A nanobody against a Chromatiaceae nucleotidyl transferase domain, mutation by mutation

The target was a polymerase nucleotidyl transferase domain-containing protein from Chromatiaceae, possibly just one domain of it: MKTNNPHIPDTQASITEPKACPGADPVIVDCATQLKQALGERLRELWLYGSRACGNARPDSDDDLLVLLDRDVTELRERILDVQVDMLDRHDALVTTLLHTQDDWRQQQGDPLAINIAREAVRL

The starting binder was this nanobody, numbered sequentially rather than by an antibody scheme: EVQLVESGGGVVQPGGSLRLSCAASGFSVSLALMYWYRQAAGIERELIASILLSGRTDYVDSVKGRFTISRDNSENTMYLQMNSLRAEDTGLYYCTAKEVIIRDNLIIGGSRYWGQGTLVTVSS

This is the structural model for those sequences.
């Protein structure tokens, strides 16, 4: 039973009422800021996708990020992990990442996941 | 199949003690952040205690010094020791976990699990 409670407007308000921009969430803004600082010019694009981006998020939903780098190297992955752990420690926020180089992502635009992300993602 | 099963609730006099247990199956408590929430009638769930992956603990002010969260990795179980109980501690107590999945130096996923709740009643 997905909707047994007629008092769940906060989980469905994005469908029927205007909601604040998902990218304006202070936790998401902090995470984006930390990633931009940690990765510098190597970070080419950062996107929020998944339930948070499409307005289906519950308060306890994950934050799904697409991270596009110029190069995918271990040092940058370690910096991203440090930020992800910091978000857990400071905000109790589970931030997951899908990591690609910008070039690789261009080659995958026919994939079902890429199509869904293109439809729903919010640029951070 | 993932399960969180709370136990140890009951009726107790003011000033008394209870120990709640949260037995986990389907994932390791050592790979999760774990939490206790409580819900009094007519009020939204309140986070009252957390235990991080590192073992660090955090508490809401109203329970500090009275409640202790812990976990036993060998028994795959989290506990809440509740001392000096008060009438306002009455409520339904839930455990929850945020499991993380790390692959190739990134958090790529995770899941949030909720238990069914165990009732604590503090009355004379």
């Amino acid at each position: 039973m997905k909707t047994n409670n007629p008092h769940i407007p906060d989980t469905q308000a994005s469908i029927t009422e205007p909601k604040a921009c998902p990218g304006a969430d202070p936790v998401i803004v902090d995470c984006a800021t930390q990633l931009k600082q940690a990765l510098g010019e190597r970070l080419r694009e950062l996107w929020l996708y998944g339930s948070r981006a499409c307005g289906n998020a519950r308060p306890d939903s994950d934050d799904d990020l697409l991270v596009l780098l110029d190069r995918d190297v271990t040092e940058l992955r370690e910096r991203i992990l440090d930020v992800q752990v910091d978000m857990l420690d400071r905000h109790d926020a589970l931030v997951t990442t899908l990591l690609h180089t910008q070039d690789d992502w261009r080659q995958q635009q026919g994939d079902p996941l890429a199509i869904n992300i293109a439809r729903e993602a919010v640029r951070l | 199949e993932v399960q969180l099963v709370e136990s140890g609730g009951g009726v107790v006099q003011p000033g008394g003690s209870l120990r709640l247990s949260c037995a986990a199956s389907g994932f390791s408590v050592s790979l999760a952040l774990m939490y206790w929430y409580r819900q009094a009638a007519g009020i939204e769930r309140e986070l009252i205690a957390s235990i991080l992956l590192s073992g660090r603990t955090d508490y809401v002010d109203s329970v500090k010094g009275r409640f202790t969260i812990s976990r036993d990795n060998s028994e795959n179980t989290m506990y809440l020791q509740m001392n000096s109980l008060r009438a306002e501690d009455t409520g339904l107590y839930y455990c929850t976990a945020k499991e993380v999945i790390i692959r190739d130096n990134l958090i790529i996923g995770g899941s949030r699990y909720w238990g069914q709740g165990t009732l604590v009643t503090v009355s004379s």

All structures and outcomes described here were predicted by computation, and none was measured.

The first trial changed K to G at position 98, in the binder's CDR3 loop, and scored far below the starting design, which remained the incumbent. The lysine had formed a salt bridge with target D92, hydrogen bonded to that residue's backbone and rested against target L94. Glycine has no side chain to do any of this, and the variant could not be placed reliably on the target, suggesting that the lysine was an anchor.

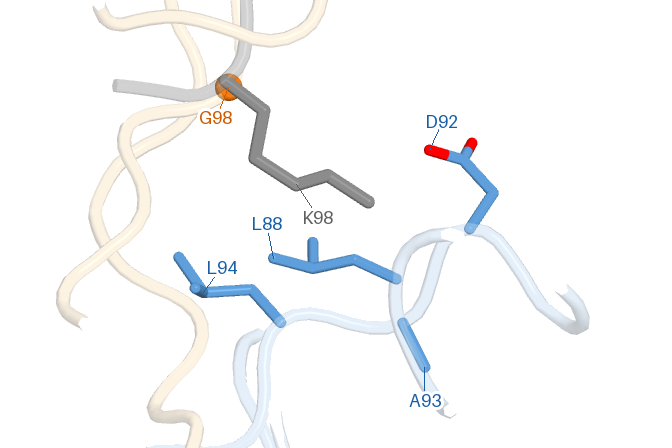
K to G at position 98, laid onto the earlier pose near target D92 and L94, with the old side chain in gray, the new residue in orange and target residues in blue. Dashes in these pictures mark polar contacts in a single prediction; a bond that most other predictions lack is treated as absent in the text.

Trial 2, L to F at position 106 in CDR3, scored below the incumbent. The leucine had nestled among target R77, I80 and L99, where a helix meets a strand. Phenylalanine kept R77 and L99 but exchanged I80 for target L81 and T97. Elsewhere, binder D104 gained a salt bridge with target R77, while binder K98 lost touch with target L94. The flat ring probably suited this spot less well than the smaller, branched leucine.

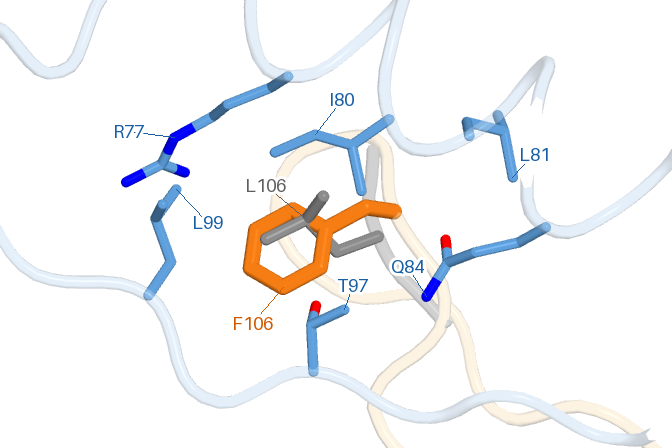
L to F at position 106, among target R77, I80, L81, T97 and L99.

With K to E at position 98, trial 3 scored far below the incumbent. Glutamate put a negative charge where lysine had paired with the negative target D92, and no dependable binding arrangement emerged. Together with the glycine result, this suggested that merely having a side chain here was insufficient, and that lysine's charge and reach mattered.

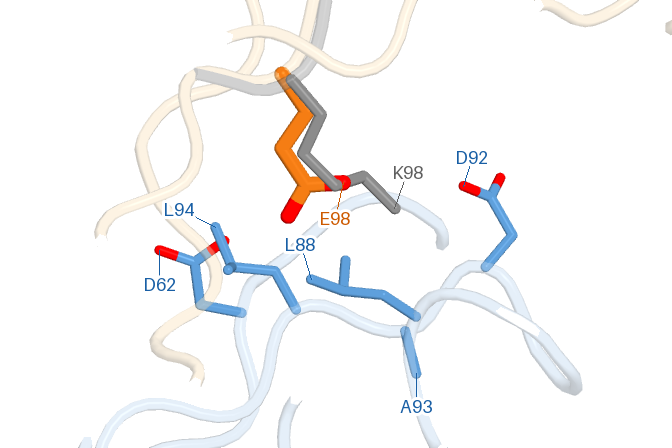
K to E at position 98, laid onto the earlier pose near target D62, L88, D92 and L94.

Trial 4 changed I to H at position 107 in CDR3 and scored far below the incumbent. The isoleucine side chain had lain against target L81 and Q84, while its backbone hydrogen bonded to Q84 and to the backbone of target T97. With histidine, the prediction gave no trustworthy complex. A polar ring may have fitted poorly against the helix and unsettled those backbone bonds too.

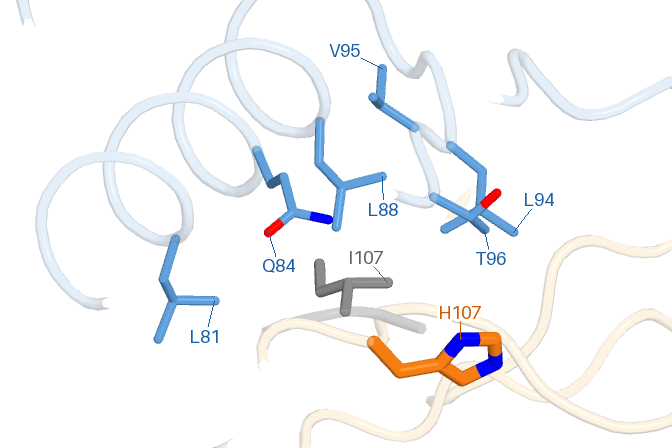
I to H at position 107, beside target L81, Q84, L88 and L94.

In trial 5, R to N at position 112 in CDR3 scored above the incumbent and was carried forward. The arginine had made a salt bridge with target D60, whereas the asparagine had no consistent partner on the target. The contacts did not explain the gain, but they showed that a modelled salt bridge can be dispensable.

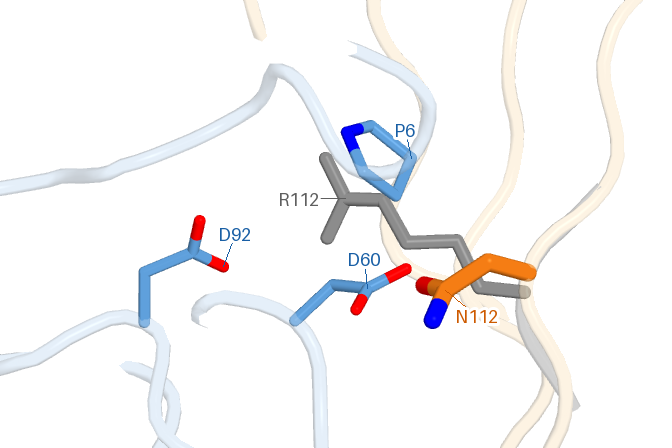
R to N at position 112, with target P6, D60 and D92.

Trial 6 made the mutation I to V at position 107, which scored far below the new incumbent. Valine is also hydrophobic and branched, and only one carbon smaller, yet the binder no longer had a well-defined position. Hydrophobic character alone thus seemed insufficient, and isoleucine's full shape was probably needed against target L81 and Q84.

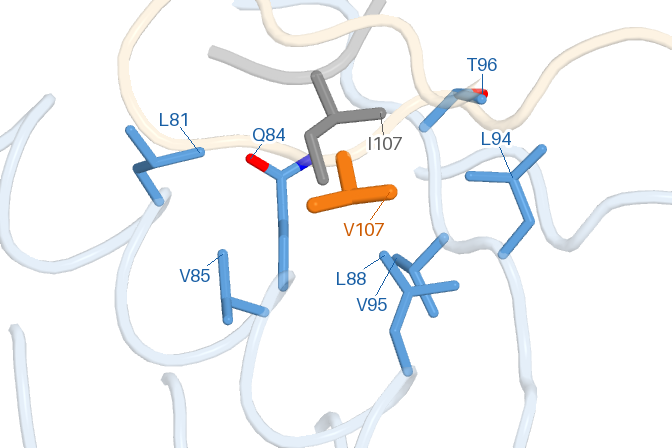
I to V at position 107, laid onto the earlier pose near target L81, Q84, V85 and L88.

N to M at position 105 in CDR3, the mutation in trial 7, scored about level with the incumbent and was not kept. The asparagine had leaned on target R77, while the longer, flexible methionine reached T74 and E78 on the same target helix. One set of contacts apparently served about as well as the other.

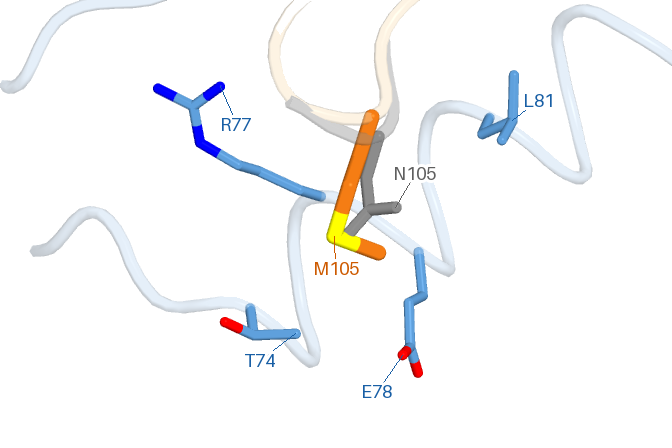
N to M at position 105, alongside target T74, R77 and E78.

Trial 8 changed N to Y at position 105, and the variant scored far below the incumbent. Tyrosine retained the contact with target R77 and added T74 and E78, but the binder shifted on the target. Since methionine had been tolerated, the likely difficulty was a bulky, rigid ring that could not be accommodated without moving the rest of the interface.

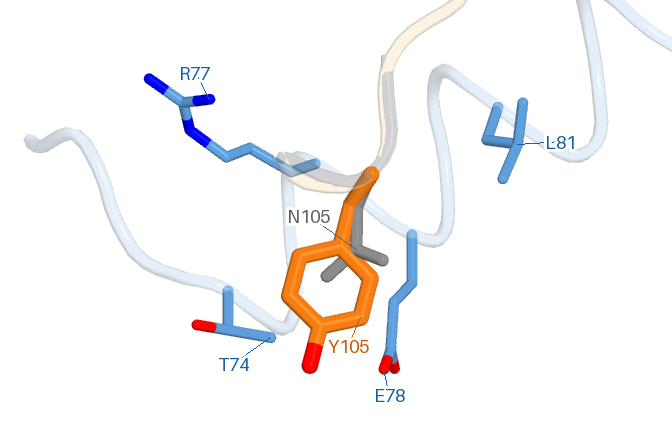
N to Y at position 105, alongside target T74, R77, E78 and L81.

In CDR1, L to F at position 33 left trial 9 scoring below the incumbent. Both side chains lay against target L88, so the contacts gave no clear reason for the drop. The larger ring may simply have fitted less comfortably beside that leucine.

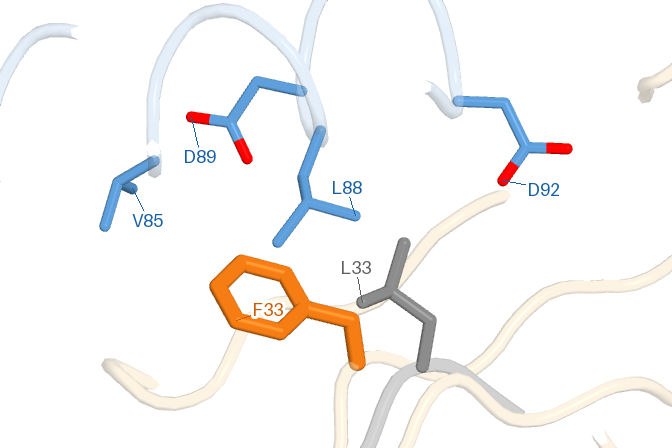
L to F at position 33, near target V85, L88, D89 and D92.

Trial 10 combined L to V at position 33, L to Y at position 52 in CDR2, and I to Q at position 107. It scored far below the incumbent. The original residues had contacted the target at L88, at D89, and at L81 and Q84, respectively, and the variant could not be docked with any certainty. Earlier results made position 107 a plausible culprit, but the three effects could not be separated.

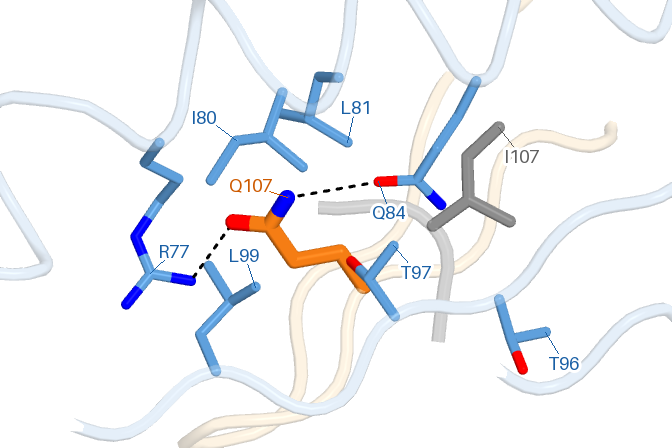
I to Q at position 107, one of this trial's mutations, with target L81, Q84 and T97.

The mutation in trial 11, V to Y at position 100 in CDR3, scored far below the incumbent. Valine had only grazed target L88, and tyrosine made fuller contact with it. That change did not account for the loss, although a large ring could have crowded the neighbouring binder residues.

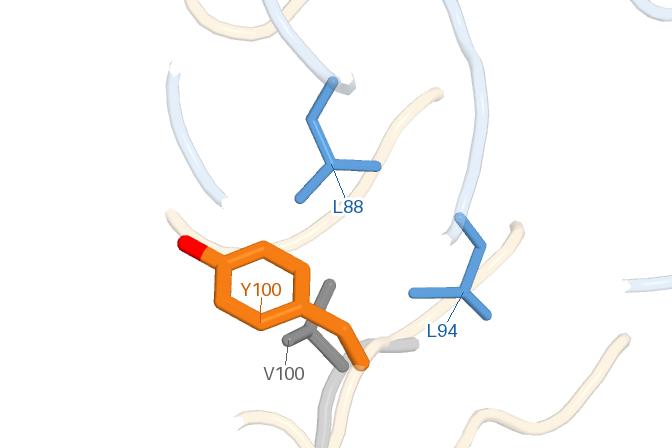
V to Y at position 100, beside target L88 and L94.

Trial 12 changed L to G at position 33 and scored far below the incumbent. The side chain that had met target L88 was gone, and the binder's placement became uncertain. Glycine also frees the backbone, so either lost packing or a looser CDR1 could have been responsible.

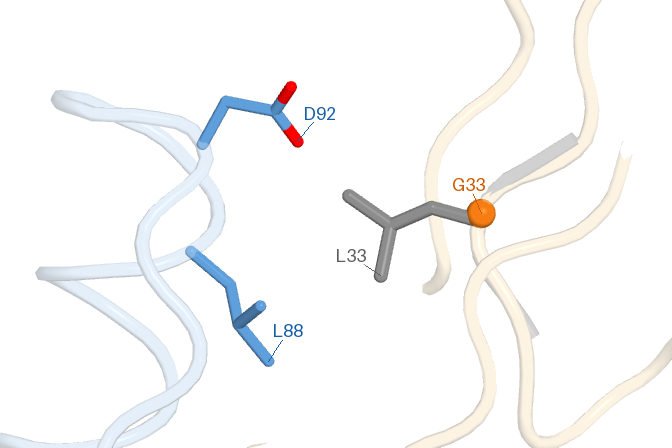
L to G at position 33, laid onto the earlier pose near target L88 and D92.

Three mutations came together in trial 13: L to V at position 33, Y to F at position 35 and I to E at position 108. The variant scored far below the incumbent and yielded no reliable complex. Valine shortened the side chain facing target L88, and phenylalanine lacked the hydroxyl that had linked binder Y35, in CDR1, to target D92. Glutamate added a charge in CDR3 where isoleucine had brushed target T96 and T97. Any of these might have contributed.

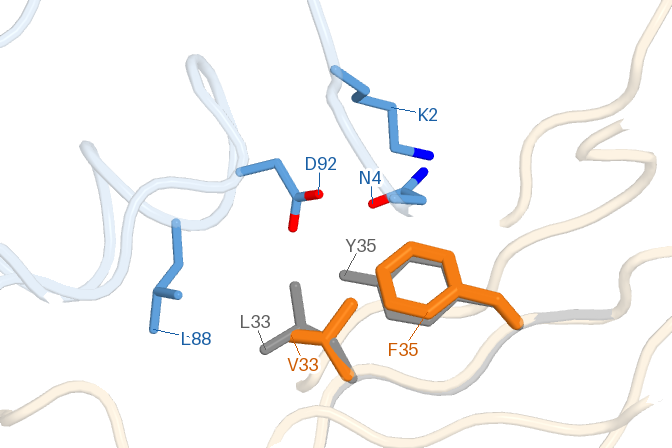
Y to F at position 35 and L to V at position 33, laid onto the earlier pose near target L88 and D92.

Trial 14 brought together L to S at position 33, L to G at position 52 and E to K at position 99. This variant scored above the incumbent, and all three mutations were carried forward. Serine still met target L88, glycine kept only a glancing contact with target D89, and binder position 99 had no lasting contact with the target before or after. The new contacts arose nearby, as binder Y35 settled against target D92 and binder L53 against target V85 and L88. Smaller residues may have let CDR1 and CDR2 sit closer to the helix, though this trial alone could credit no single mutation.

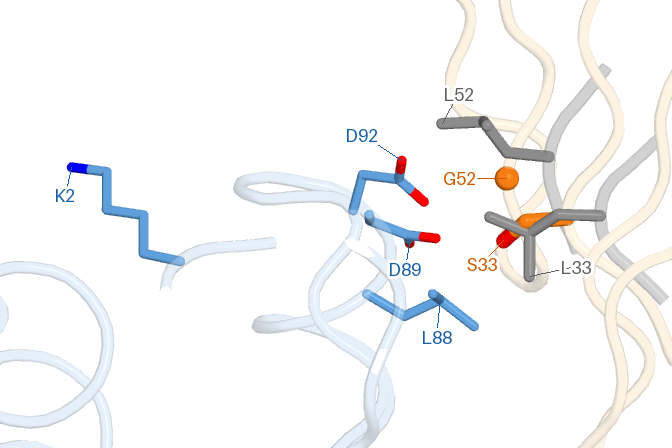
L to S at position 33 and L to G at position 52, with target L88, D89 and D92.

G to L at position 52, tested alone in trial 15, scored below the new incumbent. The restored leucine pressed against target D89 again, but binder L53 lost its backbone hydrogen bond to that residue. Binder S33 and Y35 also lost their packing with target L88 and D92, respectively. This isolated a benefit of glycine in this background, most likely because it left room for its neighbours to reach the target.

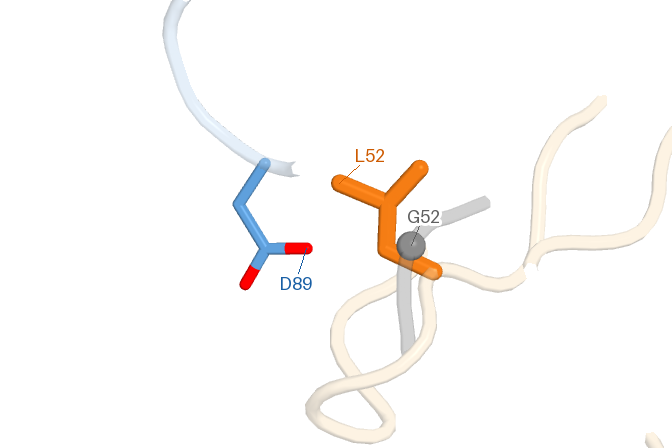
G to L at position 52, next to target D89.

Trial 16 combined S to L at position 33, G to L at position 52 and N to G at position 105, and scored far below the incumbent. The binder moved, with both leucines now meeting target D92 and binder L33 also touching target L88. Glycine only skimmed target R77 and L81, where asparagine had rested on R77. Binder L53 left target V85, and binder L53 and S54 both lost hydrogen bonds to target D89. The pattern suggested that the leucines wedged CDR2 away, although the glycine could also have played a part.

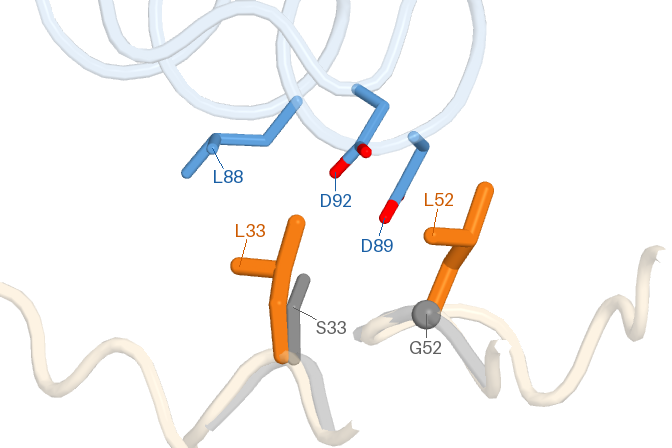
S to L at position 33 and G to L at position 52, with the old binder laid onto the new pose near target L88, D89 and D92.

In trial 17, Y to R at position 35 scored above the incumbent and was kept. Tyrosine had lain against target D92 and hydrogen bonded to it. Arginine preserved the packing, formed a salt bridge with D92 and hydrogen bonded to the backbone of target L88. Its long, positively charged side chain probably suited the end of this helix, where an acidic side chain and a backbone carbonyl were both within reach.

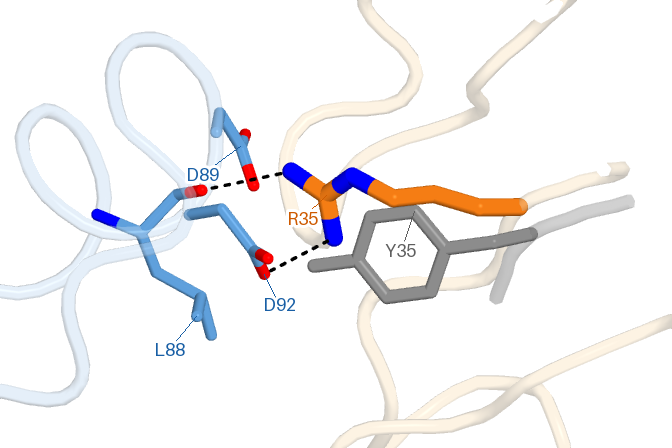
Y to R at position 35, with target L88, D89 and D92.

Trial 18, N to G at position 105, scored roughly even with the incumbent, so asparagine stayed. Its packing against target R77 gave way to faint contact with R77 and L81 at no evident cost. This implied that the asparagine side chain contributed little, and it pointed to the leucines as the likelier problem in trial 16, although the background differed.

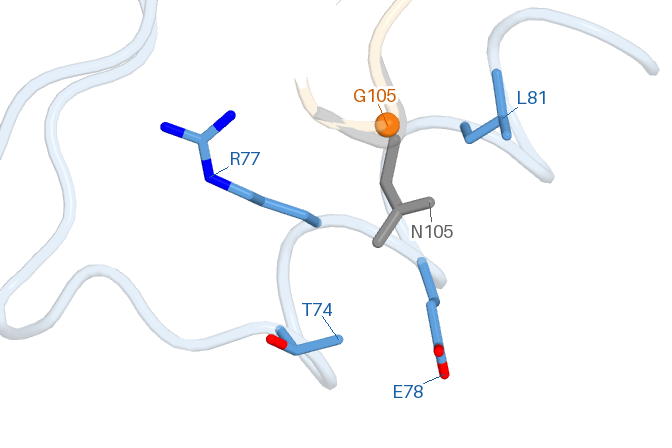
N to G at position 105, alongside target T74, R77, E78 and L81.

The best design overall came from trial 17 and scored far above the start, with a confidently predicted interface. It carried L to S at position 33, Y to R at position 35, L to G at position 52, E to K at position 99 and R to N at position 112.

Its sequence was: EVQLVESGGGVVQPGGSLRLSCAASGFSVSLASMRWYRQAAGIERELIASIGLSGRTDYVDSVKGRFTISRDNSENTMYLQMNSLRAEDTGLYYCTAKKVIIRDNLIIGGSNYWGQGTLVTVSS

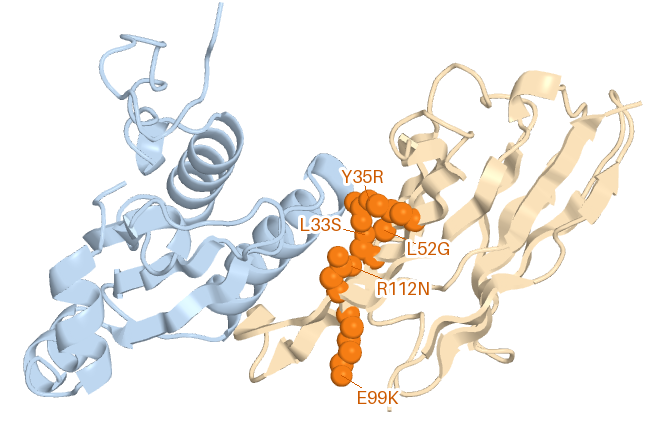
The whole final complex, with the target in pale blue, the binder in pale orange and the side chains that differ from the start as orange spheres.

Against this target, the predictions favored positive side chains directed at target D92, supplied by binder K98 and R35. They also favored closely fitting aliphatic residues in CDR3, with binder L106 against target R77, I80 and L99, and binder I107 against target L81 and Q84 while its backbone paired with target T97. Neither K98 nor I107 tolerated any replacement tried, even valine for the isoleucine.

Around target L88 and D89, the predictions favored leaving room. Glycine at binder position 52 appeared to help L53 and the CDR1 residues engage the target, with binder S54 also hydrogen bonding to D89. Serine served at position 33, where glycine had fared badly in an earlier background, but its own contribution was never isolated, nor was that of binder K99. Position 105 accepted asparagine, methionine or glycine, and position 112 did better with asparagine than with a salt-bridging arginine.

The changes to avoid were removing or reversing the charge at binder position 98, altering the shape at 107, restoring leucine at 52, and placing aromatic rings at 33, 100, 105 or 106. Several of those rings made new contacts and still scored below the incumbent, so predicted binding seemed to depend more on how the loops sat together than on how much any one side chain touched.